User: The target is FliS, a bacterial flagellar secretion chaperone, and the binder is a nanobody.

Target sequence: MLASDAYAQYNRNKILTASPAELTLMLYEGCIKFINIAIKATEDKDIQKANLNIQKAEKIIDEFRRTLDFKYPVAKDFDVVYEYVGRRLIEANISKEKEILEECATHMRTMRDAWKEVMRLAPHSDASGARRQA

Starting nanobody: QLQLVESGGGLVQAGGSLRLSCTASGSTVVMGWFRQGPGKEREFVASILVLIGSTYYVDSVKGRFTISRDNAKNTLYLQMNSLKSEDTAVYYCAAKANIPEEGYGHWGKGTRVTVSS

Here is the predicted structure of the unmutated complex.
């Protein structure tokens, strides 16, 4: 199997069997993208586009909150951030202040980066060589 | 209790087109189409990340099939163009209802597509 074929198969398998962690990362990226589109739409005074993209970001936040498992103490910390960002997105949709959206995007980038670090520290199926060098 | 109901299957001549529909009874985060041909294992066809709109396809259908979703109707579509006899299968709608769900935990009963030459 050529390296390019293995890479293509890996990407198809990732899509087919995306773990909860991988899906979460995709949703963080989507949320940040929608907020950035809303910022640009606000600058362009395109209110309907701003509203639509803020609502898309809110739906992702709602989904994150719905799936939190409060058996784990860290879920409270995540929910505090999600509640804050959700409320600020509603405020931004009313006020049309892009600074509020920029704050929200900053918080979501922080959460995404933290999530990436959690994923990096997970056991790696193909990382055995790198760990042996330590 | 998420229910998925497919429709739109039927008999179609090679080169023709068909549109499959799947209505979901509740919230989903990922929806997709799988198919099982005669004597074959079920295979992935296409999927969509509901909240983002990103789409994914198996190579054999790229350029011919288009997955889409009507969020207001909670309905997933598969537009199948340039159909080939190899596309003959029972087509299943599948979904992940929430982020923690491993794999596709929810499936429809399927809709039969037959492509005649």
């Amino acid at each position: 199997m050529l390296a390019s074929d293995a890479y293509a198969q890996y990407n198809r398998n990732k899509i087919l069997t995306a773990s909860p962690a991988e899906l979460t990362l995709m949703l963080y990226e989507g949320c940040i993208k929608f907020i950035n589109i809303a910022i640009k739409a606000t600058e362009d005074k395109d209110i309907q586009k701003a509203n639509l993209n803020i609502q898309k970001a809110e739906k992702i936040i709602d989904e994150f909150r719905r799936t939190l498992d409060f058996k784990y103490p860290v879920a409270k910390d995540f929910d505090v951030v999600y509640e804050y960002v959700g409320r600020r997105l509603i405020e931004a949709n009313i006020s049309k202040e892009k600074e509020i959206l920029e704050e929200c995007a900053t918080h979501m980038r922080t959460m995404r980066d933290a999530w990436k670090e959690v994923m990096r520290l997970a056991p790696h199926s193909d990382a055995s060589g790198a760990r042996r060098q330590a | 209790q998420l229910q998925l109901v497919e429709s739109g299957g039927g008999l179609v001549q090679a080169g023709g087109s068909l549109r499959l529909s799947c209505t979901a009874s509740g919230s989903t985060v990922v929806m997709g189409w799988f198919r099982q041909g005669p004597g074959k294992e079920r295979e992935f066809v296409a999927s969509i990340l509901v909240l983002i709109g990103s789409t994914y396809y198996v190579d054999s259908v790229k350029g011919r099939f288009t997955i889409s979703r009507d969020n207001a109707k909670n309905t997933l579509y598969l537009q199948m163009n340039s159909l080939k006899s190899e596309d003959t299968a029972v087509y299943y709608c599948a979904a992940k209802a929430n982020i923690p769900e491993e794999g596709y935990g929810h499936w429809g009963k399927g809709t039969r597509v037959t492509v005649s030459s």

Where is the site?

Advisor: It spans helical target residues, including hydrophobic L23, M26 and L27 and charged K59 and E63, plus neighbouring loops. Numbering is sequential along each chain, not an antibody scheme. All structures and binding effects here come from computation, not measurement. Each trial is compared with the reference, the best design so far.

User: What happens to binding if we give the nanobody V30Y?

Advisor: Predicted binding gets far weaker. Binder V30 rests against target L23, and with tyrosine no reliable pose emerges. The ring may fit poorly there.

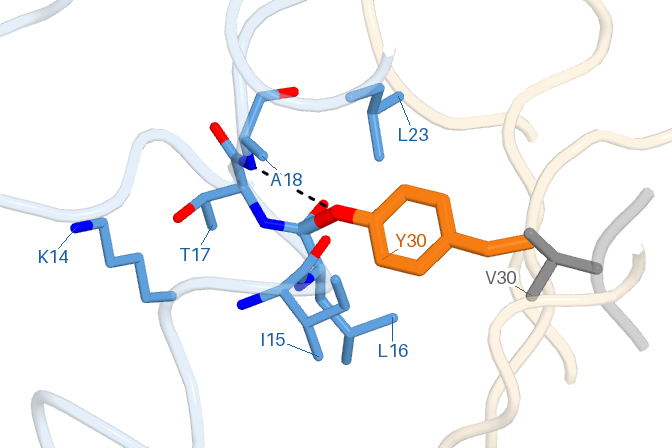
V30Y, with the old side chain gray, the new one orange, and target residues including A18 and L23 blue. Each close-up shows one of several predicted models, with close polar atoms joined by dashes; the text goes by what most predictions agree on, which may be fewer bonds.

User: If S47G/L49F were adopted, would it be worth keeping?

Advisor: No, modelled binding declines. Binder S47 grazes target I15, while L49 lies against target L23 and M26. The variant cannot be placed with confidence. Phenylalanine may crowd that patch, but neither swap is isolated.

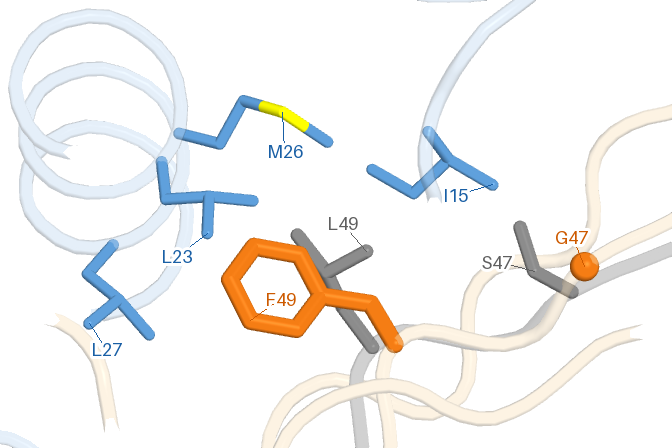
S47G/L49F with target I15, L23, M26 and L27.

User: Would P100R bind better or worse than the reference?

Advisor: Better, by prediction, so it becomes the reference. Arginine contacts target T67, as proline does. The backbone of binder I99 gains a hydrogen bond to target E63, though I99 loses target P20 and L27. Removing proline's rigid ring may let the loop adjust.

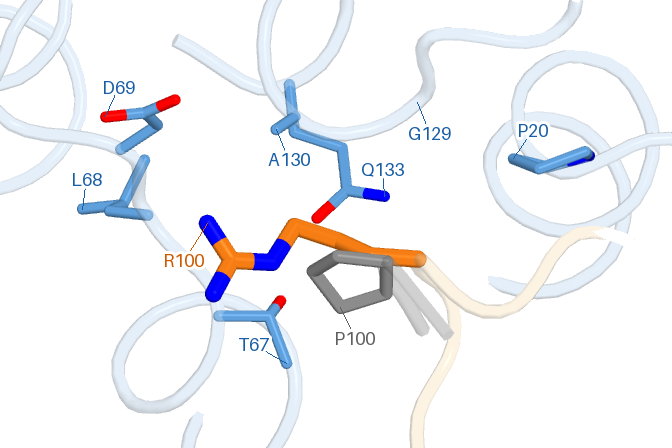
P100R with target P20, T67, L68 and D69.

User: Does the binder attach better after L51F?

Advisor: No, it is expected to attach about as before, so leucine stays. Phenylalanine keeps target I60 and E63 and trades L27 for K59, apparently an even exchange.

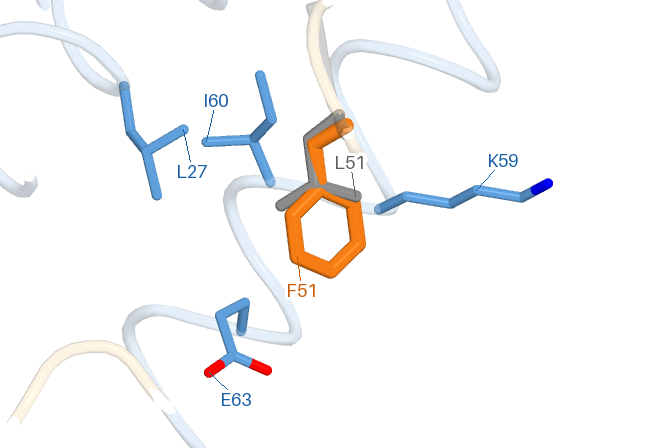
L51F with target L27, K59, I60 and E63.

User: What happens with L51T/N98G?

Advisor: Computed binding drops sharply, and the pose is uncertain. Binder L51 covers target L27, I60 and E63, whereas N98 only skims the target. Threonine may cover too little, or glycine may loosen the loop.

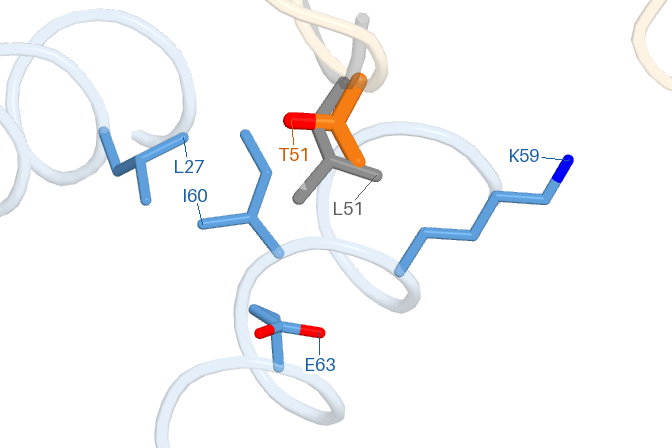
L51T with target L27, K59, I60 and E63.

User: Would S47G/L49T/Y56F/I99L be worth keeping?

Advisor: Not especially; predicted binding barely changes, and the reference stands. Binder G47 has no steady contact, and T49 loses target L23 and only brushes M26. However, binder F56 settles against target I15 and M26, and L99 adds target L27 while losing the backbone hydrogen bond. Gains and losses plausibly cancel.

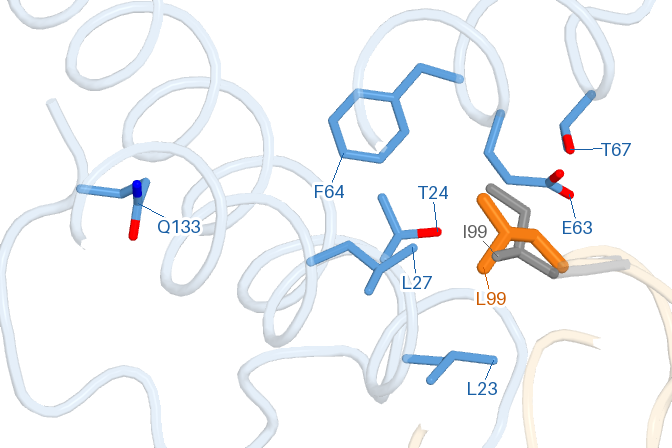
I99L with target L23, L27, E63, F64 and T67.

User: Would S47N/L51I bind better or worse?

Advisor: Worse, in the model. Binder N47 finds no lasting partner. I51 keeps target I60 and reaches K59 but gives up L27 and E63, so isoleucine's branching near the backbone may suit this surface less well.

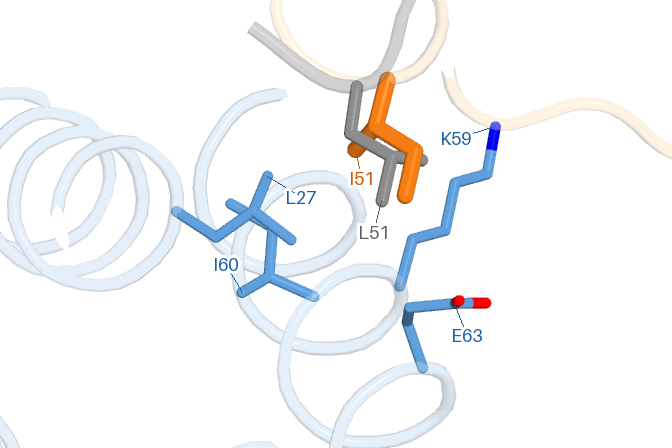
L51I with target L27, K59, I60 and E63.

User: After L51W/I52Y, does the binder attach better?

Advisor: No, it is predicted to attach far less well. Binder L51 and I52 both touch target L27, and I52 also lies over target G30 and F34. Two large rings may not fit so close to the helices, though there is no dependable pose to check.

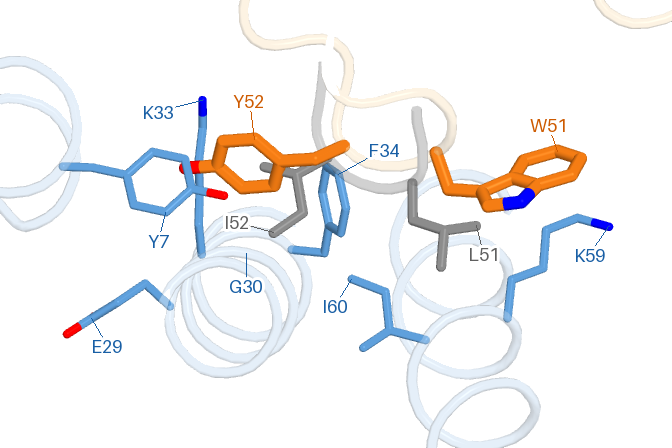
L51W/I52Y with target G30, F34, K59 and I60.

User: What does S27F/L49W/L51D/R100L do to binding?

Advisor: It greatly weakens predicted binding. In the reference, binder S27 grazes target R66, R100 meets target T67, and both leucines cover hydrophobic surface. Tryptophan or aspartate could disrupt that cover, but the variant's placement is too uncertain to assign blame.

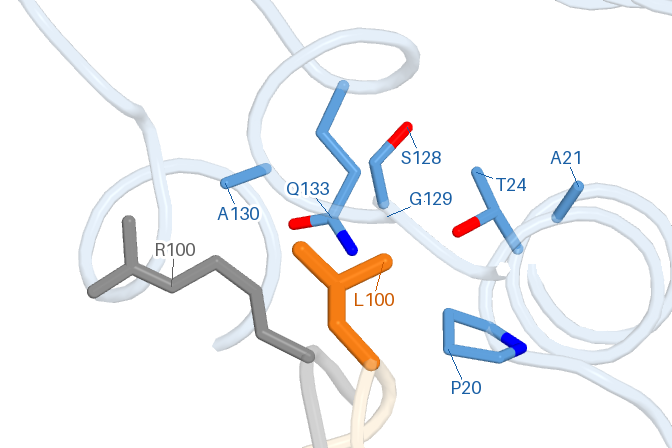
R100L, overlaid on the earlier design's pose, with target P20, A21 and T24.

User: If V30Y/Y56L/R100I/Y104W were adopted, would it be worth keeping?

Advisor: No, computed binding declines. Binder Y30 adds target A18, I100 keeps target T67, and L56 and W104 make little contact. The pose shifts, separating binder I52 from target L27 and binder I99 from target T67, which may outweigh their new contacts.

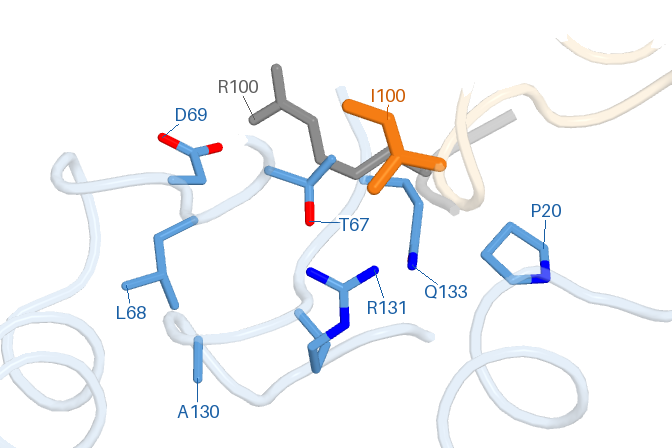
R100I with target P20, T67, L68 and D69.

User: Would L51D/Y56F bind better or worse than the reference?

Advisor: Far worse, by prediction. Aspartate forms a salt bridge with target K59 but abandons leucine's packing against L27, I60 and E63. Binder F56 gains contact with target I15 and M26. In this setting, the gains apparently fail to repay the lost packing.

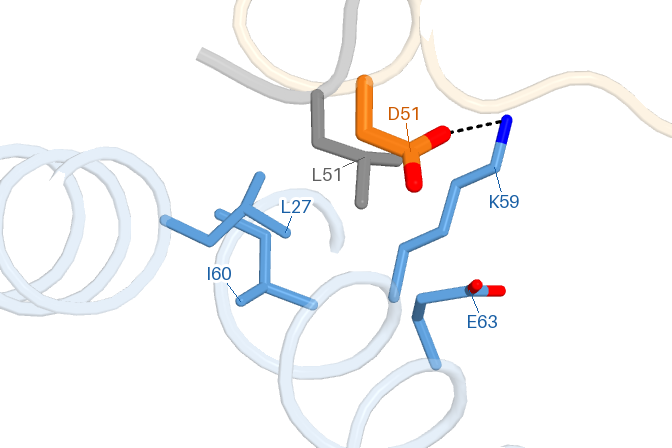
L51D with target L27, K59, I60 and E63.

User: Does V29I/V30I/R100Y/E102R make the binder attach better?

Advisor: No, it is expected to attach less well. Binder I29 adds target L27, I30 moves from target L23 to I15, and Y100 spreads onto target P20, A130 and R131. R102 retreats from target P20, while binder I99 loses target T67 and its hydrogen bond to E63. Those losses may matter more than the added surface.

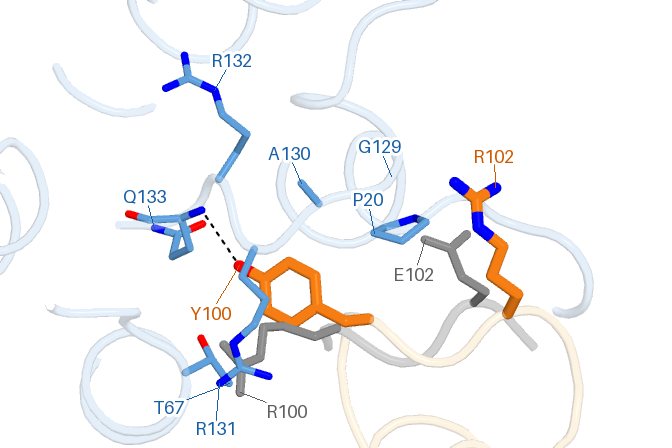
R100Y/E102R with target P20, T67, A130 and R131.

User: What happens with V30Y alone on the present reference?

Advisor: Modelled binding gets weaker. Tyrosine lies against target T17 instead of L23, suggesting that compact valine is better shaped to meet the hydrophobic patch.

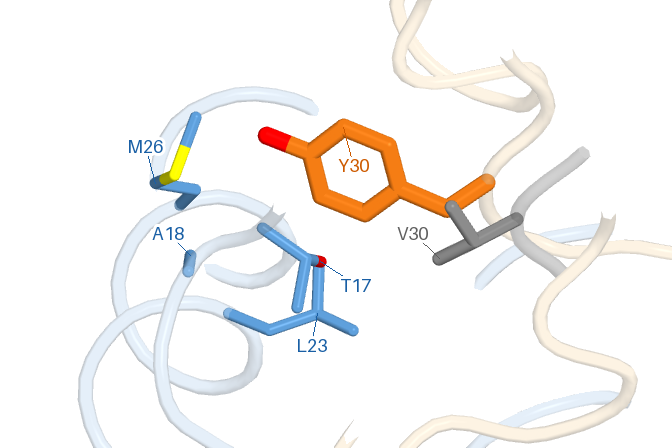
V30Y with target T17, A18, L23 and M26.

User: Would I52L/R100L be worth keeping?

Advisor: Yes, predicted binding improves, making this the reference. Binder L52 keeps target L27 and F34 and trades G30 for M26. L100 keeps target T67 and adds D126 and S128. Elsewhere, binder Y104 gains target L16, while L49 loses target L23. Better packing is a plausible cause, but neither swap can claim it alone.

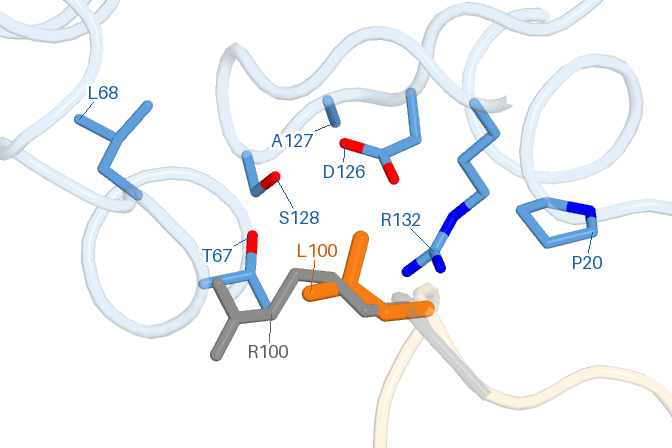
R100L with target T67, D126 and S128.

User: Would V30A/L49T/N98Q/L100T bind better or worse?

Advisor: Far worse in the computation, with no trustworthy pose. Binder L49 meets target M26, and L100 meets target T67, D126 and S128, while V30 and N98 touch only lightly. Trimming several hydrophobic side chains together may remove too much support.

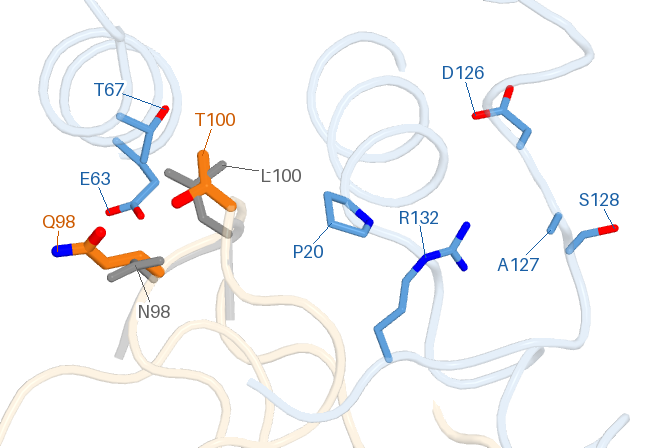
N98Q/L100T with target E63, T67, D126 and S128.

User: After L49I/L51D/N98I/L100R, does the binder attach better?

Advisor: Yes, it is predicted to attach better and becomes the reference. Binder I49 regains target L23 alongside M26, and I98 just brushes target R66. R100 gives up target D126 and S128 but hydrogen-bonds to the backbone of target T67 and L68. Binder I99 regains target L27 and loses its hydrogen bond to E63.

Binder D51 trades packing for a salt bridge with target K59, close to the like charge of target E63. Earlier variants carrying L51D fare far worse, so the accompanying changes may accommodate aspartate or simply outweigh its cost. The contacts do not settle which.

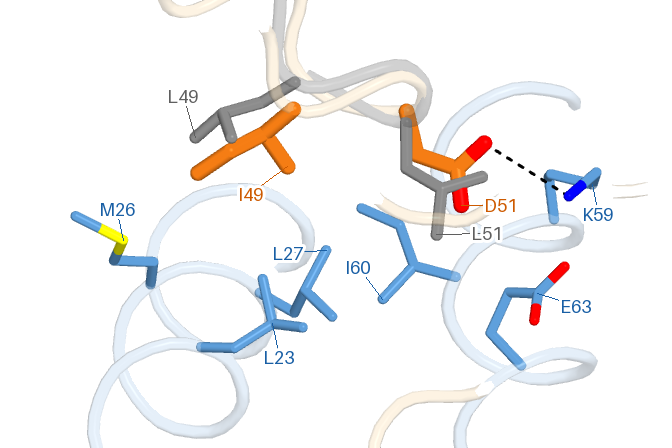
L49I/L51D with target L23, M26, K59 and E63.

User: Which design is best overall?

Advisor: The one carrying L49I/L51D/I52L/N98I/P100R relative to the start. Its predicted binding is far better than the start's, and its interface is modelled with confidence.

Its sequence: QLQLVESGGGLVQAGGSLRLSCTASGSTVVMGWFRQGPGKEREFVASIIVDLGSTYYVDSVKGRFTISRDNAKNTLYLQMNSLKSEDTAVYYCAAKAIIREEGYGHWGKGTRVTVSS

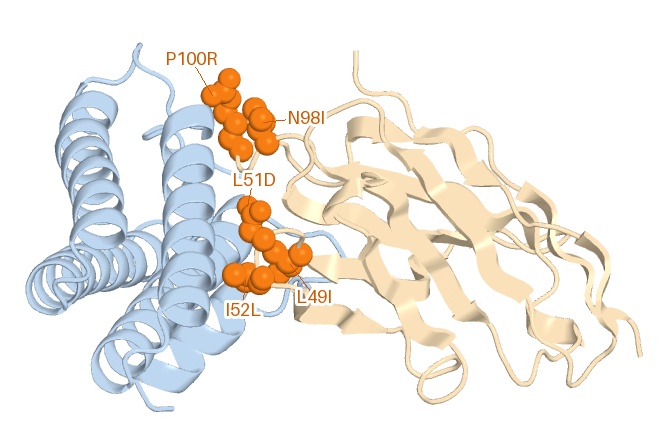
The whole complex, with FliS pale blue, the nanobody pale orange and side chains that differ from the start as orange spheres.

User: What does this target want from a binder?

Advisor: The predictions favor medium-sized aliphatic side chains on the hydrophobic helical surface: binder V30 and I49 on target L23, L52 on target M26, L27 and F34, and I99 reaching from target L23 and L27 to F64 and T67.

Around that core, they favor polar links. Binder R100 bonds to the target backbone at T67 and L68, and P100R is the only swap that improves predicted binding alone. Binder K96 and Y104 bond to the backbone of target A18 and L16, respectively, and binder S27 to target R66.

Binder position 51 depends on its surroundings. Leucine and phenylalanine perform alike, while aspartate pairs with target K59 but comes out ahead in only one combination.

The predictions disfavor tyrosine at binder position 30. Less certainly, because those swaps come in groups, they also disfavor aromatic rings at 49 or 52 and shrinking several hydrophobic side chains at once.